# Side-chain changes in a nanobody against an Arthrobacter excisionase

The site on the excisionase from Arthrobacter sp. H-02-3 posed a problem of mixed chemistry. Its largely helical surface placed acidic and basic side chains beside aliphatic ones, so a binder had to cover nonpolar patches without stranding charges. All structures and binding effects were computed, and none was measured.

Target sequence: MVNDLLAPTELGARLGKSQAALAQWRYLGVGPKFIKLGRNIRYRASDVEAWLDRQTMQRTGDTADGAS

Starting nanobody: QVQLVESGGGSVQAGGSLRLSCAASGSTLRILVMGWFRQAPGKEREGVAALRTLTGRTYYADSVKGRFTVSLDNAKNTVYLQMNSLKPEDTALYYCAARYTGYRGFYRPEEYDYWGQGTQVTVSA

This is the structural model for those sequences.
């Protein structure tokens, strides 16, 4: 079952990113949107998905053709 | 490293149903998209269905919409393809595929990092 909210440890495991890398992304404002629940950080799965959608065209040599 | 093993293929008469399974093992937490592809003799491999693992959102080729359903059992690291109302045109070798990167082009085989060996589905008239 897909979890609506991901802890930073869970997101790191899914993306292959260290906790330090995720923290740096939050500081720089370049990663997925996140929610502060007091001192805890959480990510909505839909926000991570939206962020991943924006990243899909960023690799060198990528084509613009995403049809079919 | 990810290993994908398909099963559940076989022969069935038109109108019948089959359920394919794709068991994933290895570094499965990083899999972002699971896809099903098929290849009939003399034709190019084509995308059939895909599932985004973060949200469970699914996508289907027009030729199978309403007949096929893809689902994920996270506890078993297994993706299923339920195929109903099968037609002779569905005869093909069916492949499971997985990718760590990219989030578009679900039906483009070159976007997938890992592939199973395939399972044969044969639908007789």
């Amino acid at each position: 079952m897909v979890n609506d909210l991901l802890a930073p440890t869970e997101l790191g495991a899914r993306l292959g990113k260290s906790q330090a890398a995720l923290a740096q992304w939050r500081y720089l404002g370049v990663g997925p949107k996140f929610i502060k629940l007091g001192r805890n950080i959480r990510y909505r799965a839909s926000d991570v998905e939206a962020w991943l959608d924006r990243q899909t065209m960023q690799r060198t040599g990528d084509t613009a053709d995403g049809a079919s | 490293q990810v290993q994908l093993v398909e099963s559940g293929g076989g022969s069935v008469q038109a109108g019948g149903s089959l359920r394919l399974s794709c068991a994933a093992s290895g570094s499965t937490l990083r899999i972002l998209v699971m896809g099903w592809f098929r290849q009939a003799p003399g034709k190019e491999r084509e995308g059939v269905a895909a599932l985004r693992t973060l949200t469970g959102r699914t996508y289907y080729a027009d030729s199978v919409k309403g007949r096929f359903t893809v689902s994920l059992d996270n506890a078993k690291n297994t993706v299923y393809l339920q195929m109903n109302s099968l037609k002779p045109e569905d005869t093909a070798l069916y492949y499971c595929a997985a990718r760590y990167t990219g989030y578009r082009g679900f039906y483009r085989p070159e976007e997938y990092d890992y592939w199973g060996q395939g399972t044969q589905v044969t639908v007789s008239a």

Numbering ran sequentially along each chain, without an antibody scheme. Residues belong to the nanobody unless marked as the target's. Each design was compared with the baseline, the best design up to that point.

## I31→F

I31 in CDR1 grazed target R14. With phenylalanine there, computed binding went down sharply. No reliable pose emerged, perhaps because the ring was too bulky for this position.

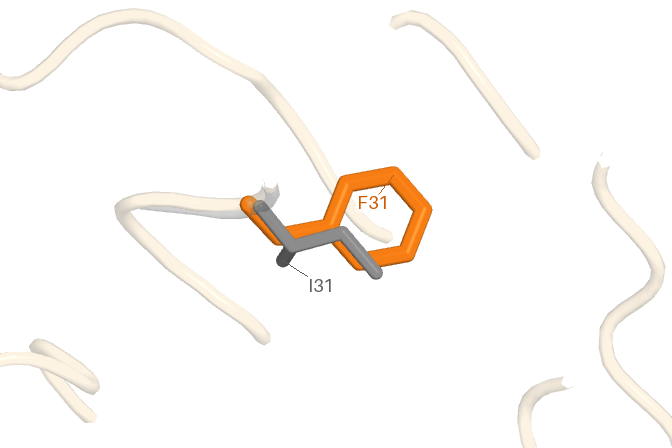
I31→F on the earlier pose, with the old side chain gray and the new one orange; target residues, blue in these close-ups, are too distant to be drawn. In every panel, a dashed line is a polar contact in that particular model; only those that persist from model to model count as bonds in the text.

## E111→L

E111 in CDR3 had no steady target contact. Leucine ranked higher and entered the baseline. It made no steady contact either, but T55 gained a backbone hydrogen bond to target E49, and R104 met target D53. The benefit was probably indirect.

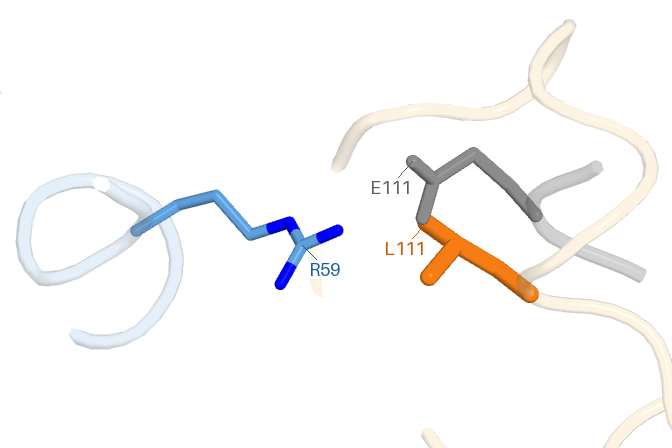
E111→L with target R59.

## R30→D, R52→P and Y103→W

R30 lay against target G16, R52 in CDR2 formed salt bridges with target E49 and D53, and Y103 touched target Q55. The design came out far behind in the prediction and could not be placed reliably. Proline may have distorted CDR2, but no change was isolated.

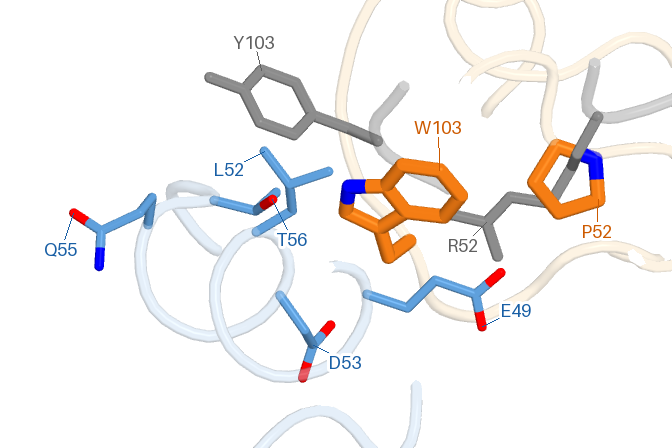
Y103→W and R52→P with target E49, L52, D53, Q55 and T56.

## R52→S, T101→G and Y103→I

R52 again started with its salt bridges and Y103 against target Q55, while T101 lacked a steady partner. Computed binding went up, and all three changes were kept.

In a shifted pose, S52 hydrogen-bonded to target E49, and I103 lay against that glutamate while its backbone bonded to target D53. L32 reached target R14, and R104 gained target M57 and a backbone bond to target D53, although T55 lost its backbone bond. Smaller side chains may have let the loops settle closer.

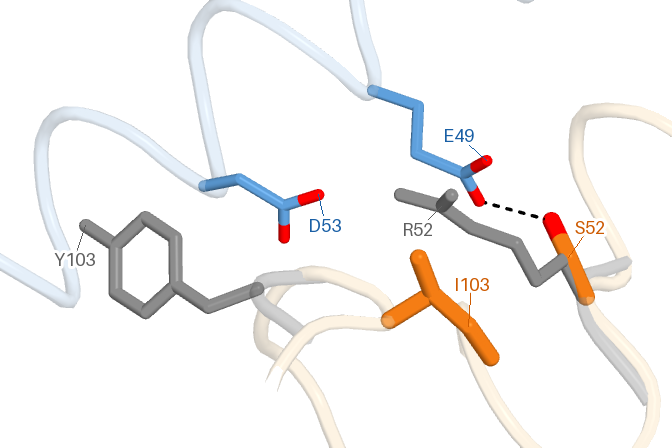
Y103→I and R52→S with target E49 and D53, the old binder laid onto the new pose.

## L54→K, G102→I and L111→Y

L54 rested on target E49, G102 brushed target L52, D53 and T56, and L111 had no steady contact. The design ranked much lower, with no dependable pose. Lysine may have suited the partly nonpolar surroundings poorly, or isoleucine may have crowded the target helix.

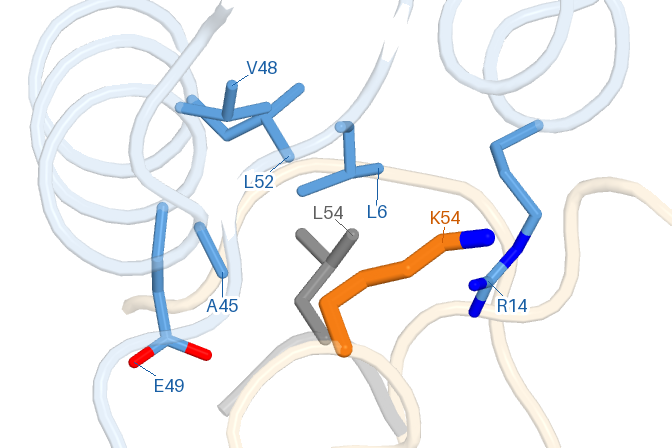
L54→K on the earlier pose, with target R14, V48, E49 and L52 among the residues drawn.

## R30→T

R30 still leaned on target G16. Threonine was predicted to be helpful and was carried forward. It only skimmed target A13 through G16, but Y100 now lay against target L15 and hydrogen-bonded to its backbone. Shortening the side chain may have made room for that approach.

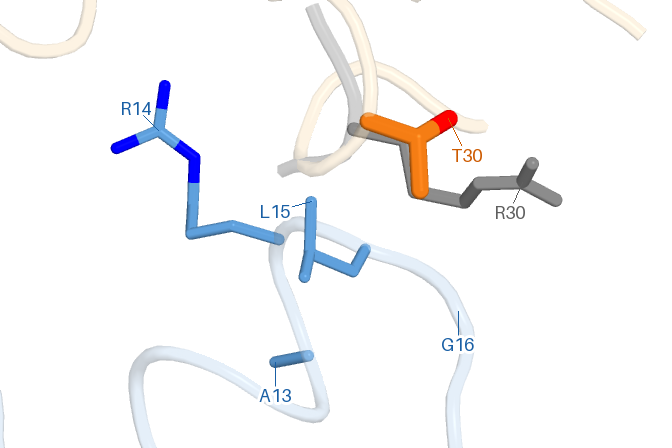
R30→T with target A13, R14, L15 and G16.

## F106→W, L111→I and D113→R

Of these CDR3 residues, only L111 reached the target, lightly, at T56. The design came out ahead in the prediction and became the baseline. None of the new residues made a steady contact, so the contacts did not explain the gain.

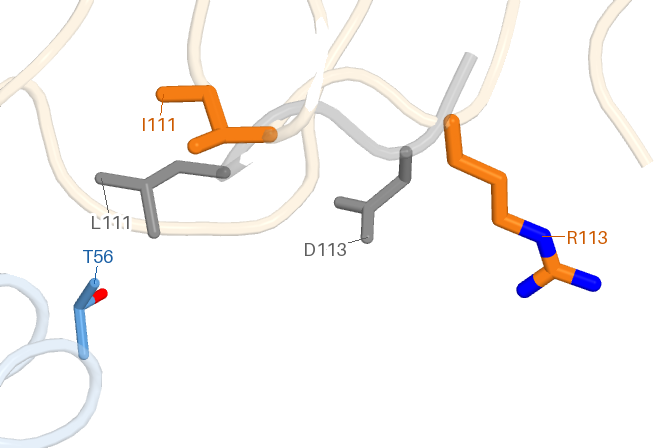
L111→I and D113→R with target T56.

## L29→G

L29 in CDR1 held target R14 through a backbone hydrogen bond and side-chain contact. Glycine ranked lower. The bond survived but the packing was lost, suggesting that the leucine side chain contributed in its own right.

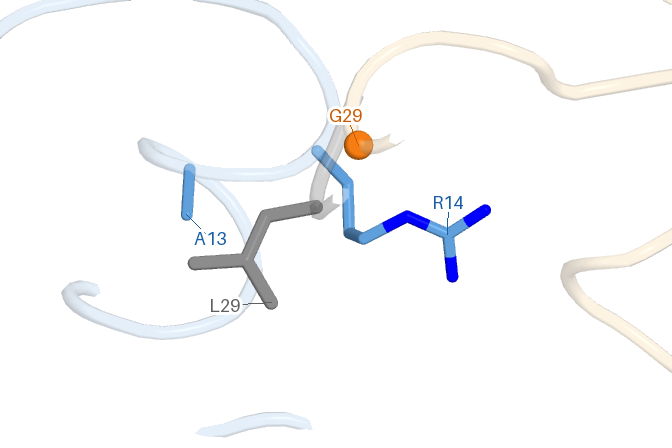
L29→G with target A13 and R14.

## L29→A, L54→V and R104→K

L29 engaged target R14, L54 covered target V48 and E49, and R104 lay along target D53 and M57, with a backbone bond to the aspartate. Computed binding dropped steeply, and no trustworthy pose remained. Shortening all three side chains may have removed too much packing.

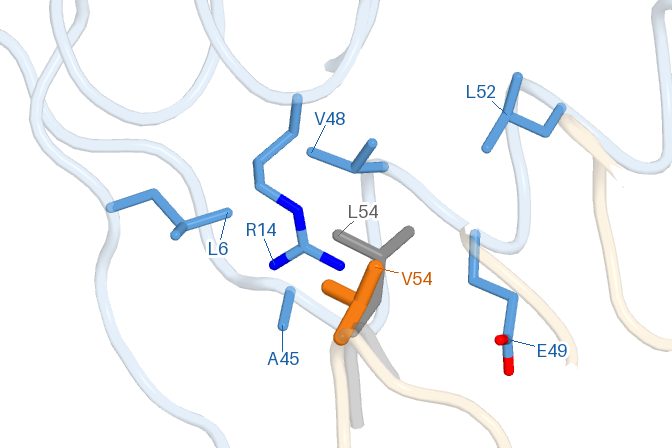
L54→V on the earlier pose, near target R14, V48, E49 and L52.

## L29→P, I31→V and L54→P

L29 and I31 both made backbone hydrogen bonds to target R14, and L54 sat on target V48 and E49. The combination was predicted to be very harmful, and its placement was uncertain. Proline restricts the backbone and lacks an amide hydrogen, so it could have disturbed either loop.

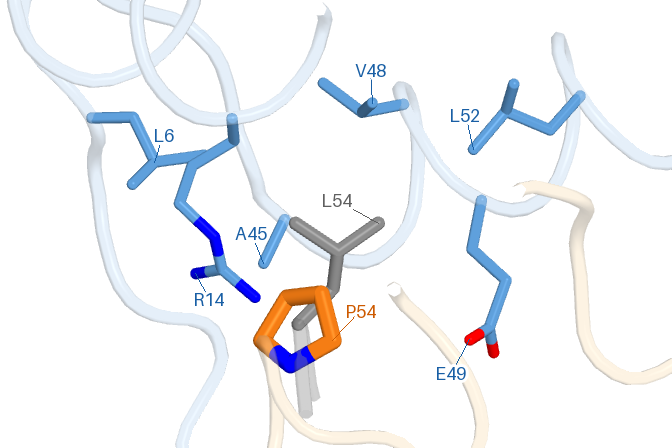
L54→P on the earlier pose, near target R14, V48, E49 and L52.

## L29→F, L32→Y and L54→V

L29 and L32 both contacted target R14, L32 also touched target L52, and L54 met target V48 and E49. This design fell far behind in the prediction.

The pose shifted: F29 only grazed target L15, while Y32 and V54 lay against target L15 and L52. Hydrogen bonds formed, including from V54's backbone to target R14, but I31 and T53 lost theirs to that arginine, and R99 lost its bond to target T56. The larger rings may have displaced CDR1.

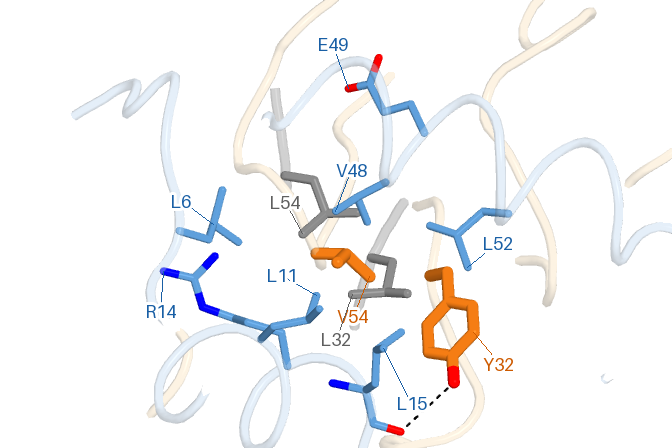
L54→V and L32→Y with target residues including R14, L15, V48, E49 and L52.

## T53→D, G101→Y and R108→A

T53 hydrogen-bonded to target R14, G101 lightly touched target L52, and R108 had no steady contact. Computed binding went far down, and no convincing pose was found. Aspartate might have paired with the arginine, but any such benefit could have been outweighed by tyrosine crowding CDR3.

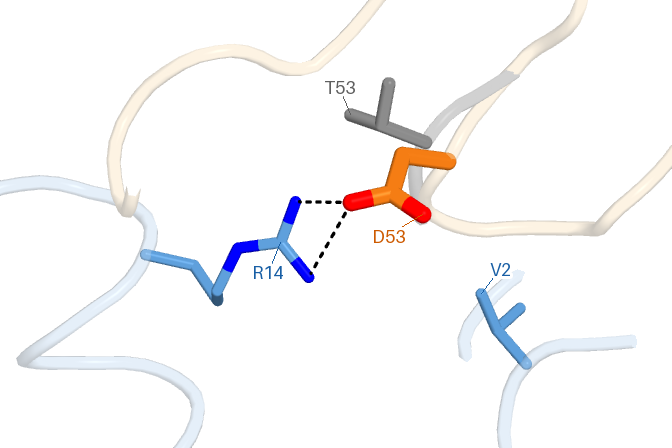
T53→D with target V2 and R14.

## L29→I, I31→V and L54→N

L29 and I31 were bonded to target R14, and L54 covered target V48 and E49. The design ranked far below the baseline and had no reliable pose. Polar asparagine may have matched the valine surface poorly, though the conservative CDR1 changes could also have mattered.

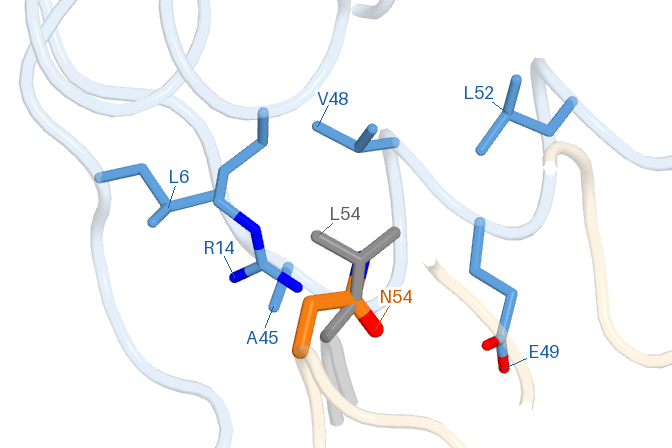
L54→N on the earlier pose, near target R14, V48, E49 and L52.

## G102→S, R104→Y and R108→Y

G102 skimmed target E49, L52, D53 and T56, R104 contacted target D53 and M57, and R108 had no steady partner. Together the changes were predicted to be strongly harmful.

S102 hydrogen-bonded to target D53, and Y104 moved to target T56 and T63. However, I31, R99 and I103 lost their hydrogen bonds to the target, so the new contacts appeared to come at the expense of established ones.

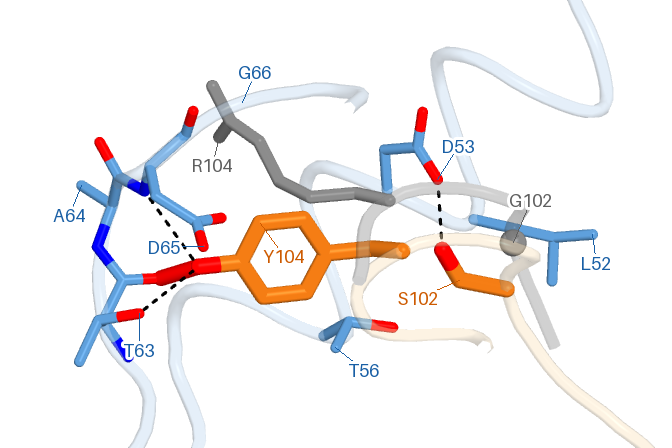
R104→Y and G102→S with target residues including L52, D53, T56 and T63.

## R99→N

R99 in CDR3 hydrogen-bonded to target T56. Asparagine came out far behind in the prediction. It made no steady contact, and neighboring Y100 lost its hold on target L15. Arginine's length probably both reached the threonine and helped position the loop.

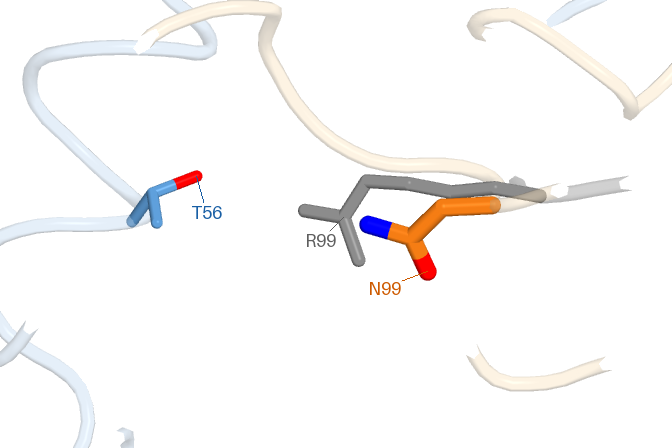
R99→N with target T56.

## L32→M, T55→G and Y59→S

L32 contacted target R14 and L52, T55 rested on target A45 and E49, and Y59 brushed target E49. The design ranked much lower.

In a shifted pose, M32 added target L15, G55 made a backbone bond to target E49, and R57 formed a salt bridge with target D53. R99 lost its bond to target T56 and I103 left target E49, losses that the gains apparently did not offset.

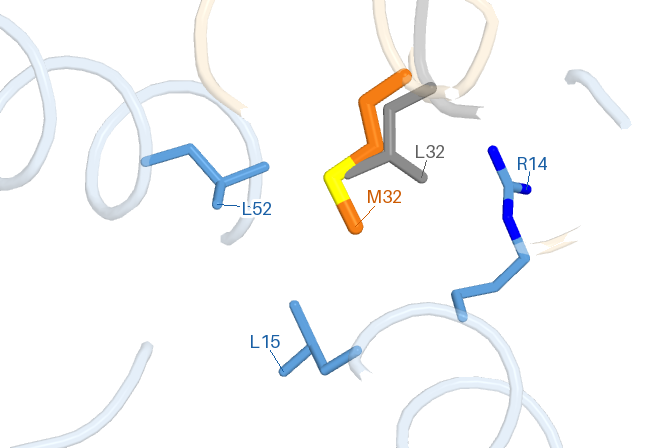
L32→M with target R14, L15 and L52.

## Final design and site preferences

The best design carried R30→T, R52→S, T101→G, Y103→I, F106→W, E111→I (by way of leucine) and D113→R. It ranked far above the start, with moderate confidence in its predicted interface.

Final nanobody: QVQLVESGGGSVQAGGSLRLSCAASGSTLTILVMGWFRQAPGKEREGVAALSTLTGRTYYADSVKGRFTVSLDNAKNTVYLQMNSLKPEDTALYYCAARYGGIRGWYRPEIYRYWGQGTQVTVSA

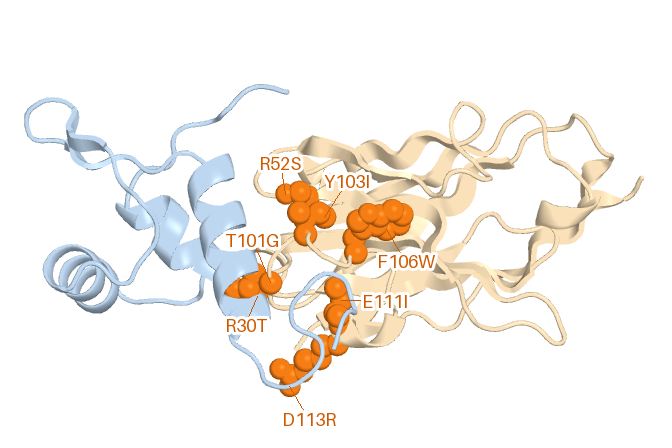
The final complex, with the target pale blue, the binder pale orange and side chains that differ from the start as orange spheres.

The predictions favored surrounding target R14 with hydrogen bonds from T53 and the backbones of L29 and I31, backed by leucines at 29 and 32. Target A45, V48 and E49 were served by aliphatic L54 and I103 and by the small hydroxyl side chains of S52 and T55. The original salt bridges from position 52 were dispensable. In CDR3, the predictions favored a long arginine at 99 for target T56, tyrosine at 100 for target L15, and R104 along target D53 and M57, with glycines at 101 and 102.

Single changes supported threonine over arginine at 30 and leucine over glutamate at 111, and argued against phenylalanine at 31, glycine at 29 and asparagine at 99. Every design that replaced L54, introduced proline or enlarged the CDR3 glycines also ranked far lower, though always with other changes present. Above all, the predictions disfavored trading the established bonds to target R14 and T56 for new contacts elsewhere.